# Design review: a minibinder against Cas2

The target, bacterial CRISPR-associated protein Cas2: MKCYLIIYDLRKYGNYDALYEAIKSYGTWGKIAESTWAVVTSQSAAQIRDYLLRFLDNDDRLMVIKSGAEAAWKNTIAKNEWLKEQLIRV

The starting design, an 89-residue minibinder: SSEVERIIRRGREEAAGYIEEARRLSPLAPPEDRREFSRILRRLLNRSLPGHAREAVEKGIDPEVVYSMAVDQARHLAKYIRRRLEEQQ

Folding the sequences together gives this model.
């Protein structure tokens, strides 16, 4: 299982309900900040991108990046314990 | 509980600022755009926001996460309207 950050910038008013459900469909997810989420999955970044593109407009921006073993954060929406478990490996 | 109620109130207050901005800007747009903005606003207020609250209760999702989604949608609506008005200049 790998943790990915999903970062988007919706250029038009999109279907937020469908996008949110698609991200939450990964089962293990956390909201980091505005337009930034984390998901845990065995899929690749490309597979996540291709899936999420179904719910985005052609002009929307999307980045999917695998988290590394090092991270730091402040005032994220997701709680510290969850972030430590998903982003920090010992 | 009172912590959930506090989070709900705070989220509504933050979203309300963006919703009020959207309401203030919408009349400046052409009639077709105003109709589009009204449909989006009605969906946000009557479906999306209540849906987020219901999901928090039913699925045990952290209310702060749920209301952050609502604030994000409201903020984007205000930004979307502002951008559309600028494109009409």
């Amino acid at each position: 299982m790998k943790c990915y950050l999903i970062i988007y910038d919706l250029r038009k008013y999109g279907n937020y309900d469908a996008l949110y459900e698609a991200i939450k469909s990964y089962g293990t997810w956390g909201k980091i900040a505005e337009s930034t989420w984390a998901v845990v999955t065995s899929q690749s970044a490309a597979q996540i991108r291709d899936y999420l593109l179904r719910f985005l407009d052609n002009d929307d921006r999307l980045m999917v990046i695998k988290s590394g073993a090092e991270a730091a954060w402040k005032n994220t929406i997701a709680k510290n314990e969850w972030l430590k478990e998903q982003l920090i490996r010992v | 509980s009172s912590e959930v109620e506090r989070i709900i109130r705070r989220g509504r207050e933050e979203a309300a600022g963006y919703i009020e901005e959207a309401r203030r800007l919408s009349p400046l747009a052409p009639p077709e755009d105003r109709r589009e903005f009204s449909r989006i606003l009605r969906r946000l207020l009557n479906r999306s926001l209540p849906g987020h609250a219901r999901e928090a209760v039913e699925k045990g999702i952290d209310p702060e996460v749920v209301y952050s989604m609502a604030v994000d949608q409201a903020r984007h609506l205000a930004k979307y309207i502002r951008r559309r008005l600028e494109e009409q200049q």

The site spans a target loop (Leu10 to Gly14), a helix bearing Tyr16 and Tyr20, and a neighbouring surface that includes Trp29, Lys31 and Glu34. The binder meets it mainly with helix 3, supported by helix 2 and the loop between them.

All structures and binding effects here are computed, not measured. Each variant is built on, and compared with, the incumbent, the best design so far.

## 1. Met69Tyr and His76Trp

Met69Tyr with His76Trp sharply decreases predicted affinity. In helix 3, Met69 originally rests against target Tyr20, Lys31 and Trp37, while His76 hydrogen-bonds to target Tyr16 and the Leu10 backbone. The variant cannot be placed reliably, perhaps because one or both larger rings crowd the interface.

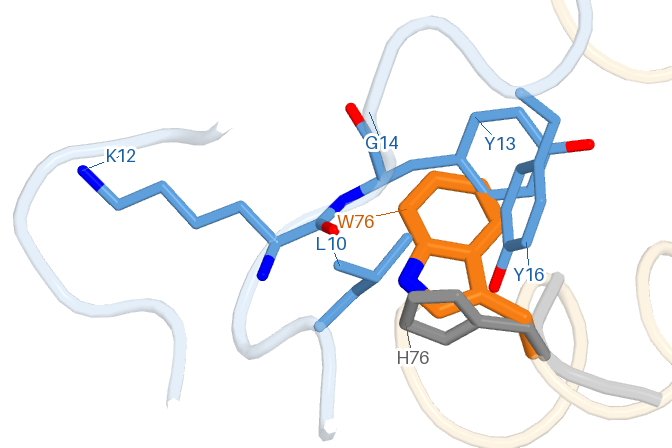
His76Trp overlaid on the earlier pose near target Leu10, Tyr13 and Tyr16, with the old side chain gray, the new orange and target residues blue. Dashes in these pictures mark polar contacts in a single prediction; the text goes by what most predictions agree on, which may be fewer bonds.

## 2. Ser48Tyr and Arg75Pro

Predicted affinity falls steeply with Ser48Tyr and Arg75Pro. Ser48 in helix 2 normally hydrogen-bonds to target Asp17, and Arg75 in helix 3 forms a salt bridge with target Glu34. No dependable complex emerges. Proline may disrupt the helix, though tyrosine's bulk could also contribute.

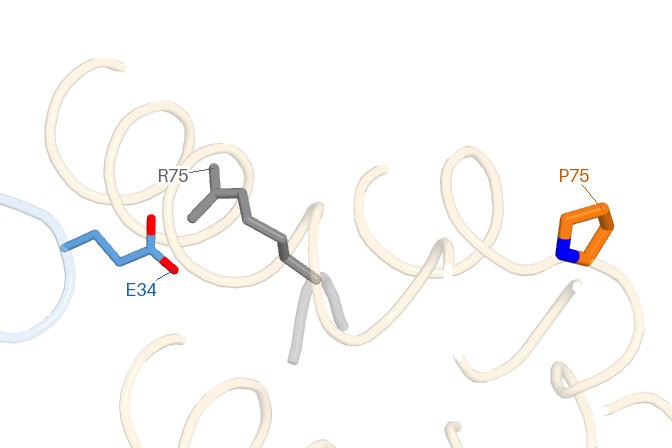
Arg75Pro overlaid on the earlier pose beside target Glu34.

## 3. Asp62Pro

Asp62Pro leaves predicted affinity essentially unchanged and is not kept. The binder's loop gives up a salt bridge to target Lys79, and proline finds no lasting partner. The bridge seems dispensable, although contacts that shift elsewhere may compensate.

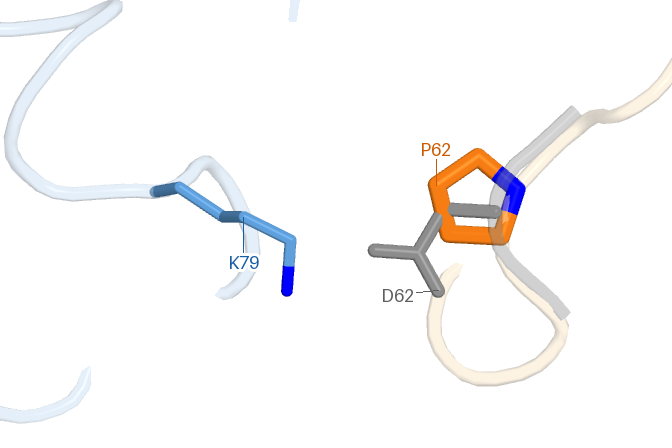
Asp62Pro with target Lys79.

## 4. Arg75His

Arg75His increases predicted affinity, giving a new incumbent. A hydrogen bond replaces the salt bridge to target Glu34, and binder His76 gains a bond to the target's Lys12 backbone. The shorter side chain may let helix 3 settle better while still offering Glu34 a polar partner.

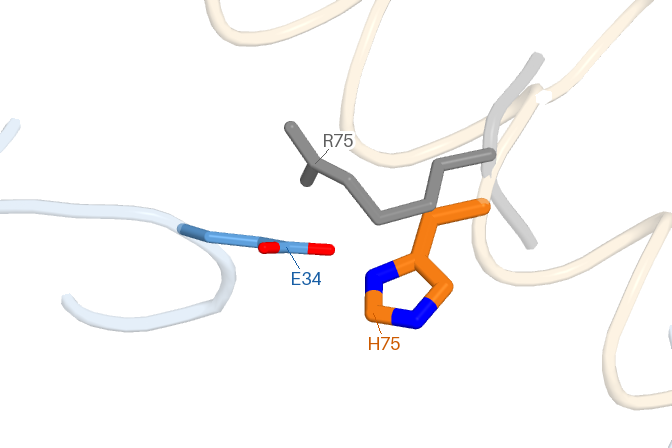
Arg75His beside target Glu34.

## 5. Gln73His and Lys79Ile

Together, Gln73His and Lys79Ile in helix 3 greatly decrease predicted affinity. Position 73 trades its contact with target Tyr20 for packing and a hydrogen bond with Tyr13. Isoleucine, being uncharged, cannot keep binder Lys79's salt bridge to target Asp9. Either loss could be responsible.

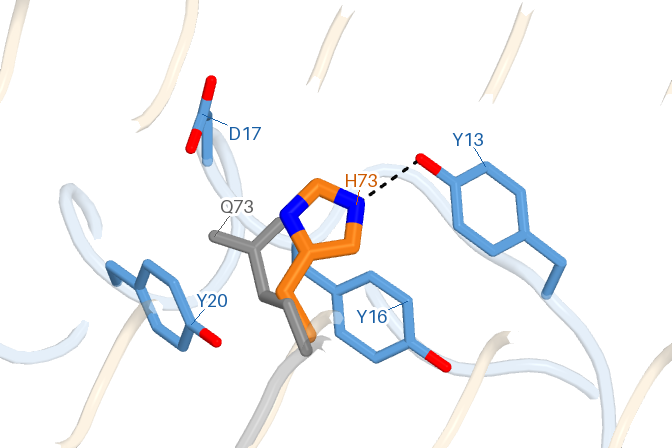
Gln73His among target Tyr13, Tyr16 and Tyr20.

## 6. Asp62Glu and His76Tyr

Predicted affinity decreases with Asp62Glu and His76Tyr. Glu62 touches target Lys79 without the former salt bridge. Tyr76 hydrogen-bonds to target Ser35 but loses histidine's bonds to Tyr16 and the Leu10 and Lys12 backbone. Since variant 3 tolerates losing the bridge, position 76 is the likelier cause.

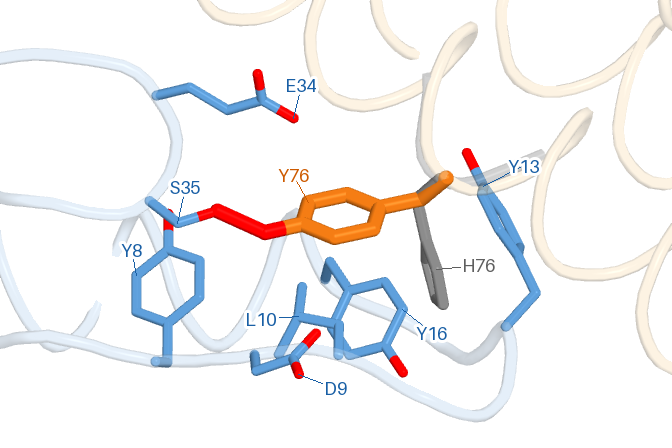
His76Tyr with target Tyr8, Leu10, Tyr13, Tyr16 and Ser35.

## 7. Gln73Met

Gln73Met alone lowers predicted affinity. Methionine still lies against target Tyr16 and Tyr20 and adds a backbone hydrogen bond with Tyr13, but binder His76 loses its bond to the target's Lys12 backbone. A polar amide may suit these hydroxyl-bearing rings better than a hydrophobic chain.

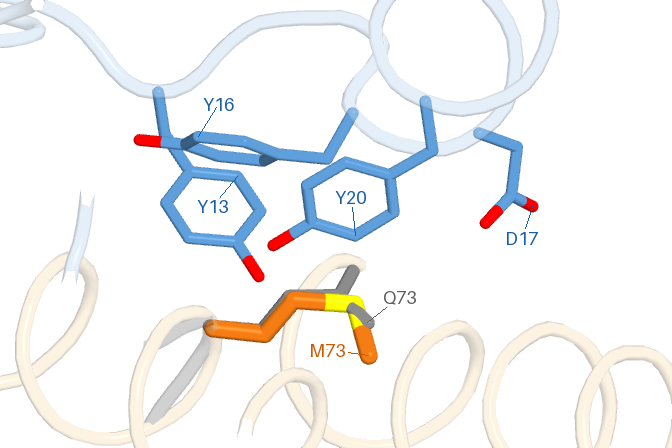
Gln73Met near target Tyr13, Tyr16 and Tyr20.

## 8. Asp72Arg

Asp72Arg causes a large decrease in predicted affinity. Although close to the target's acidic Glu34, Asp72 in helix 3 pairs with target Lys31 and hydrogen-bonds to the Ser35 backbone. Arginine yields no trustworthy binding arrangement, plausibly because it brings bulk and positive charge next to Lys31.

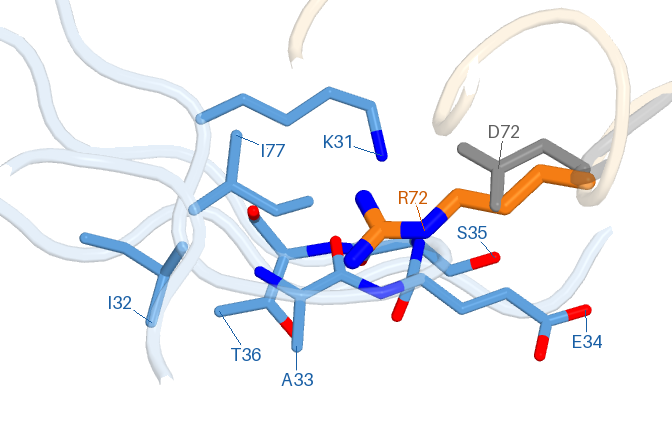
Asp72Arg overlaid on the earlier pose near target Lys31, Glu34 and Ser35.

## 9. Ser68Ala and Tyr80Glu

With Ser68Ala and Tyr80Glu, both in helix 3, predicted affinity drops sharply. Alanine preserves packing but lacks the hydroxyl that bonds to target Lys31. Glu80 only grazes target Lys12 and Tyr13, where the ring formerly rested, and binder Arg83 lets go of target Arg11. The two effects cannot be separated.

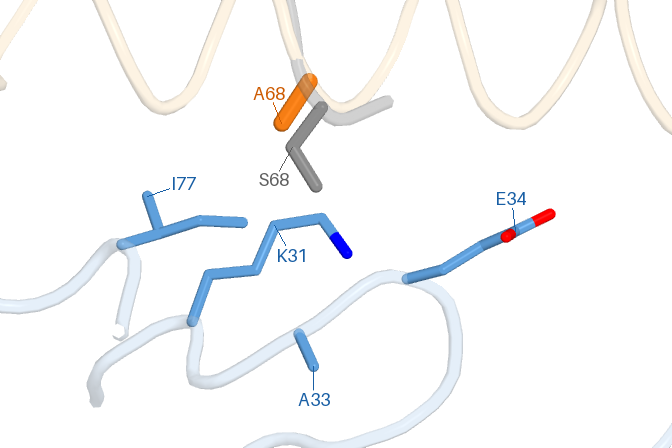
Ser68Ala beside target Lys31 and Ile77.

## 10. Glu64Gln and Val65Leu

Glu64Gln plus Val65Leu, early in helix 3, strongly decreases predicted affinity. Position 64 hardly reaches target Ile77 in either form. Leu65 keeps valine's contacts with target Trp29 and Lys31 and adds Trp37, which binder Met69 loses. Crowding is possible, but the contacts do not explain so large a decrease.

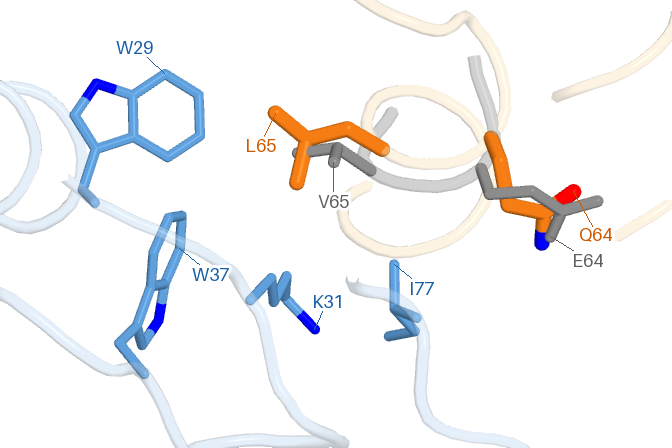
Val65Leu and Glu64Gln with target Trp29, Lys31, Trp37 and Ile77.

## 11. Asp72Glu and Gln73Asn

Predicted affinity increases with Asp72Glu and Gln73Asn, and both are carried forward. Glu72 keeps the salt bridge to target Lys31 while adding hydrogen bonds to Tyr8, Tyr20 and the Ser35 side chain. Asn73 stays against target Tyr16 and bonds to Tyr20. Glutamate's extra reach is a plausible explanation, though it is not tested alone.

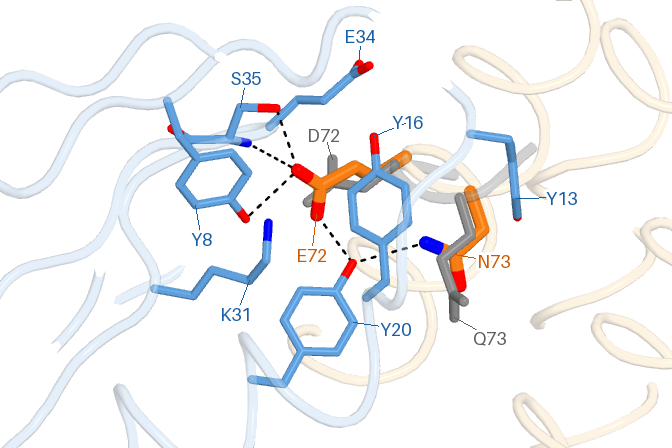
Asp72Glu and Gln73Asn among target Tyr8, Tyr16, Tyr20, Lys31 and Ser35.

## 12. Glu55Leu and Ile61Leu

A large loss of predicted affinity follows Glu55Leu and Ile61Leu. In helix 2, Leu55 removes both a possible repulsion from target Glu21 and a salt bridge to Lys24. In the loop, Leu61 still meets target Trp29. The lost bridge may matter, as may the altered branching at 61.

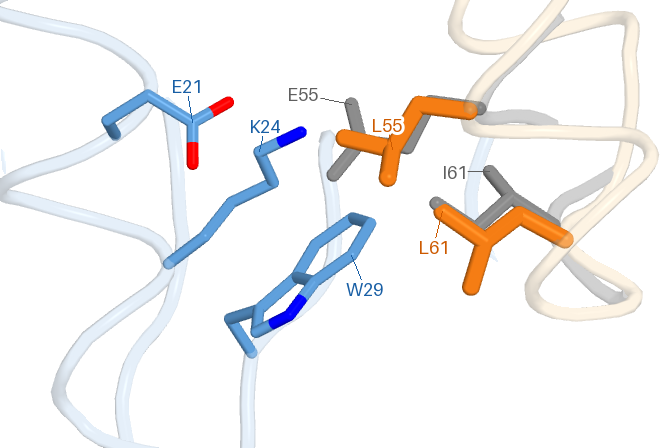
Glu55Leu and Ile61Leu with target Glu21, Lys24 and Trp29.

## 13. Asn73Leu and His76Tyr

Asn73Leu combined with His76Tyr decreases predicted affinity steeply. The incumbent's Asn73 hydrogen-bonds to target Tyr20, and its His76 to target Tyr16 and the loop backbone. The variant's position on Cas2 is uncertain, but variants 6 and 7 suggest that both replacements could be unfavorable.

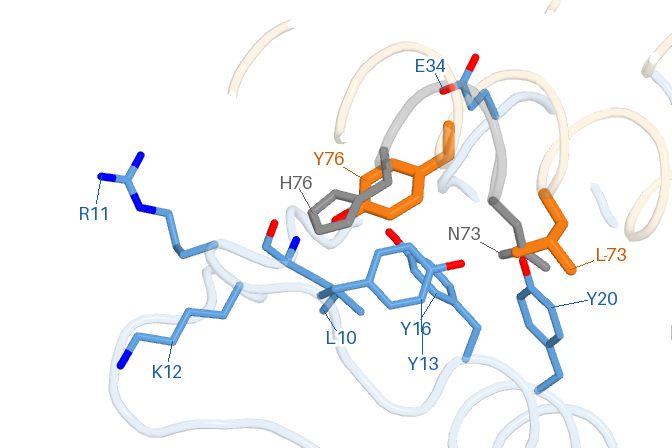
His76Tyr and Asn73Leu overlaid on the earlier pose near target Leu10, Tyr13, Tyr16 and Tyr20.

## 14. Glu72Asp and Arg83Tyr

Glu72Asp with Arg83Tyr reduces predicted affinity. The shorter acid retains its links to target Lys31, Tyr8 and the Ser35 backbone but no longer reaches Tyr16 or Tyr20. Late in helix 3, Tyr83 loses arginine's hydrogen bond to the target's Arg11 backbone. This fits a preference for glutamate at 72 without proving it.

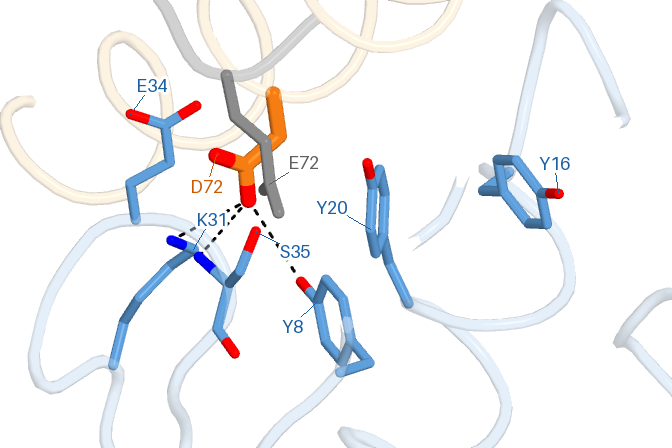
Glu72Asp among target Tyr8, Tyr16, Tyr20 and Lys31.

## 15. Asn73Gln and Lys79Arg

Asn73Gln and Lys79Arg increase predicted affinity, and the variant becomes the incumbent. The restored Gln73 exchanges a hydrogen bond to target Tyr20 for a backbone bond with Tyr13. Where binder Lys79 by now only brushes target Asp9, Arg79 forms a salt bridge and also bonds to the target's Leu10 backbone. Its branched, charged tip may account for the gain, though glutamine could contribute.

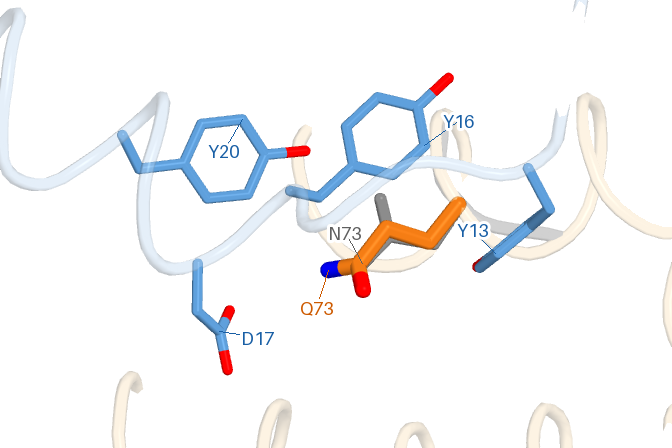
Asn73Gln near target Tyr13, Tyr16 and Tyr20.

## 16. Glu72Arg and His76Gln

Predicted affinity decreases greatly with Glu72Arg and His76Gln. The pair removes the acid that engages target Lys31, Tyr8, Tyr20 and Ser35, along with the ring lodged against target Leu10, Tyr13 and Tyr16. New contacts cannot be assigned reliably. Variant 8 suggests that arginine alone could suffice.

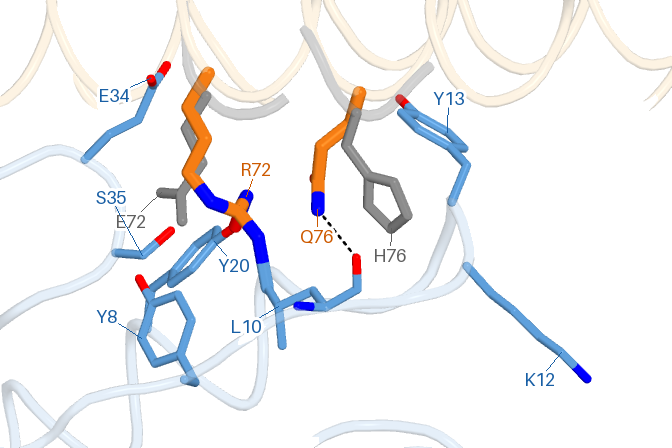
Glu72Arg and His76Gln with target Tyr8, Leu10, Tyr13, Tyr20 and Ser35.

## 17. Glu72Tyr and His75Met

Glu72Tyr and His75Met bring a steep decline in predicted affinity, with no credible bound structure. Tyrosine cannot reproduce the salt bridge to target Lys31, and methionine is a poor substitute for histidine's hydrogen bonding to target Glu34. Both losses may count.

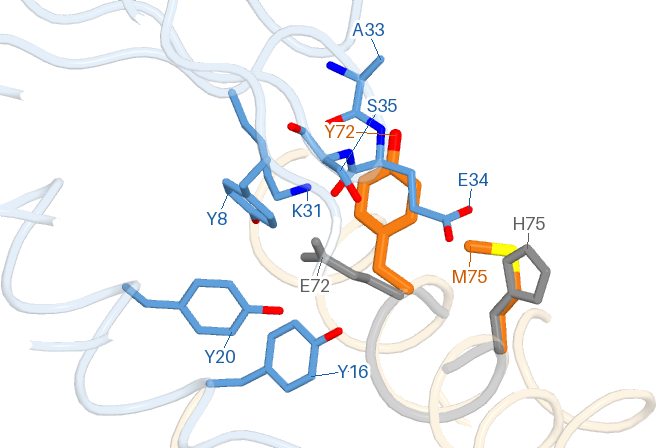
Glu72Tyr and His75Met overlaid on the earlier pose near target Tyr20, Lys31 and Glu34.

## 18. Glu72Lys and Tyr80Met

With Glu72Lys and Tyr80Met, predicted affinity decreases sharply and the binding geometry is unresolved. Lysine would put a like charge beside target Lys31, while methionine removes the ring lying against target Lys12 and Tyr13. The result fits a need for an acid at 72, though position 80 may share the cost.

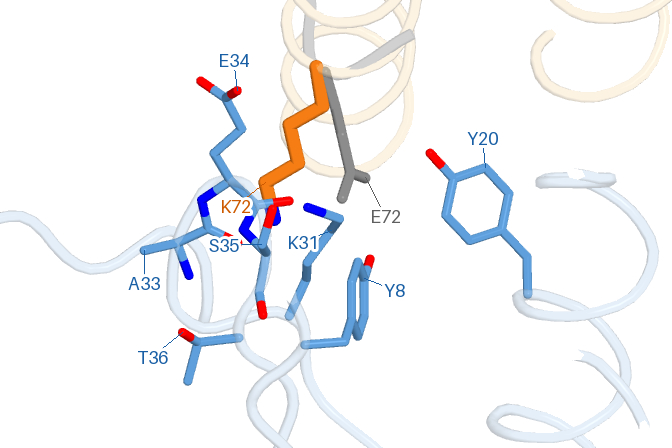
Glu72Lys overlaid on the earlier pose near target Tyr8, Tyr20 and Lys31.

## What the predictions favor

The best design is variant 15: SSEVERIIRRGREEAAGYIEEARRLSPLAPPEDRREFSRILRRLLNRSLPGHAREAVEKGIDPEVVYSMAVEQAHHLARYIRRRLEEQQ

It carries Asp72Glu, Arg75His and Lys79Arg. Its interface is confidently modelled, and its predicted affinity is far above that of the start.

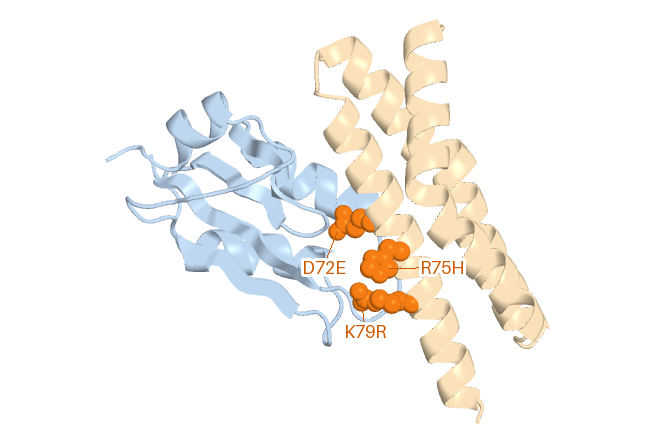
The final complex, with the target pale blue, the binder pale orange and side chains that differ from the start as orange spheres.

The predictions favor an interface carried by binder helix 3, with an acid at 72, probably best as glutamate, joining target Lys31 to the nearby hydroxyls. They prefer histidine over arginine at 75, facing target Glu34. The better designs also have an amide at 73, His76 against the target's loop backbone, and Arg79 at target Asp9.

Evidence from paired replacements supports keeping the binder's Tyr80 ring, Ser68 hydroxyl, Glu55 and Arg83 charges, and hydrophobic Ile61, Val65 and Met69. Loop position 62 appears more tolerant. The changes to avoid are a positive charge or tyrosine at 72, hydrophobic chains at 73, larger rings at 76 and, probably, proline within helix 3.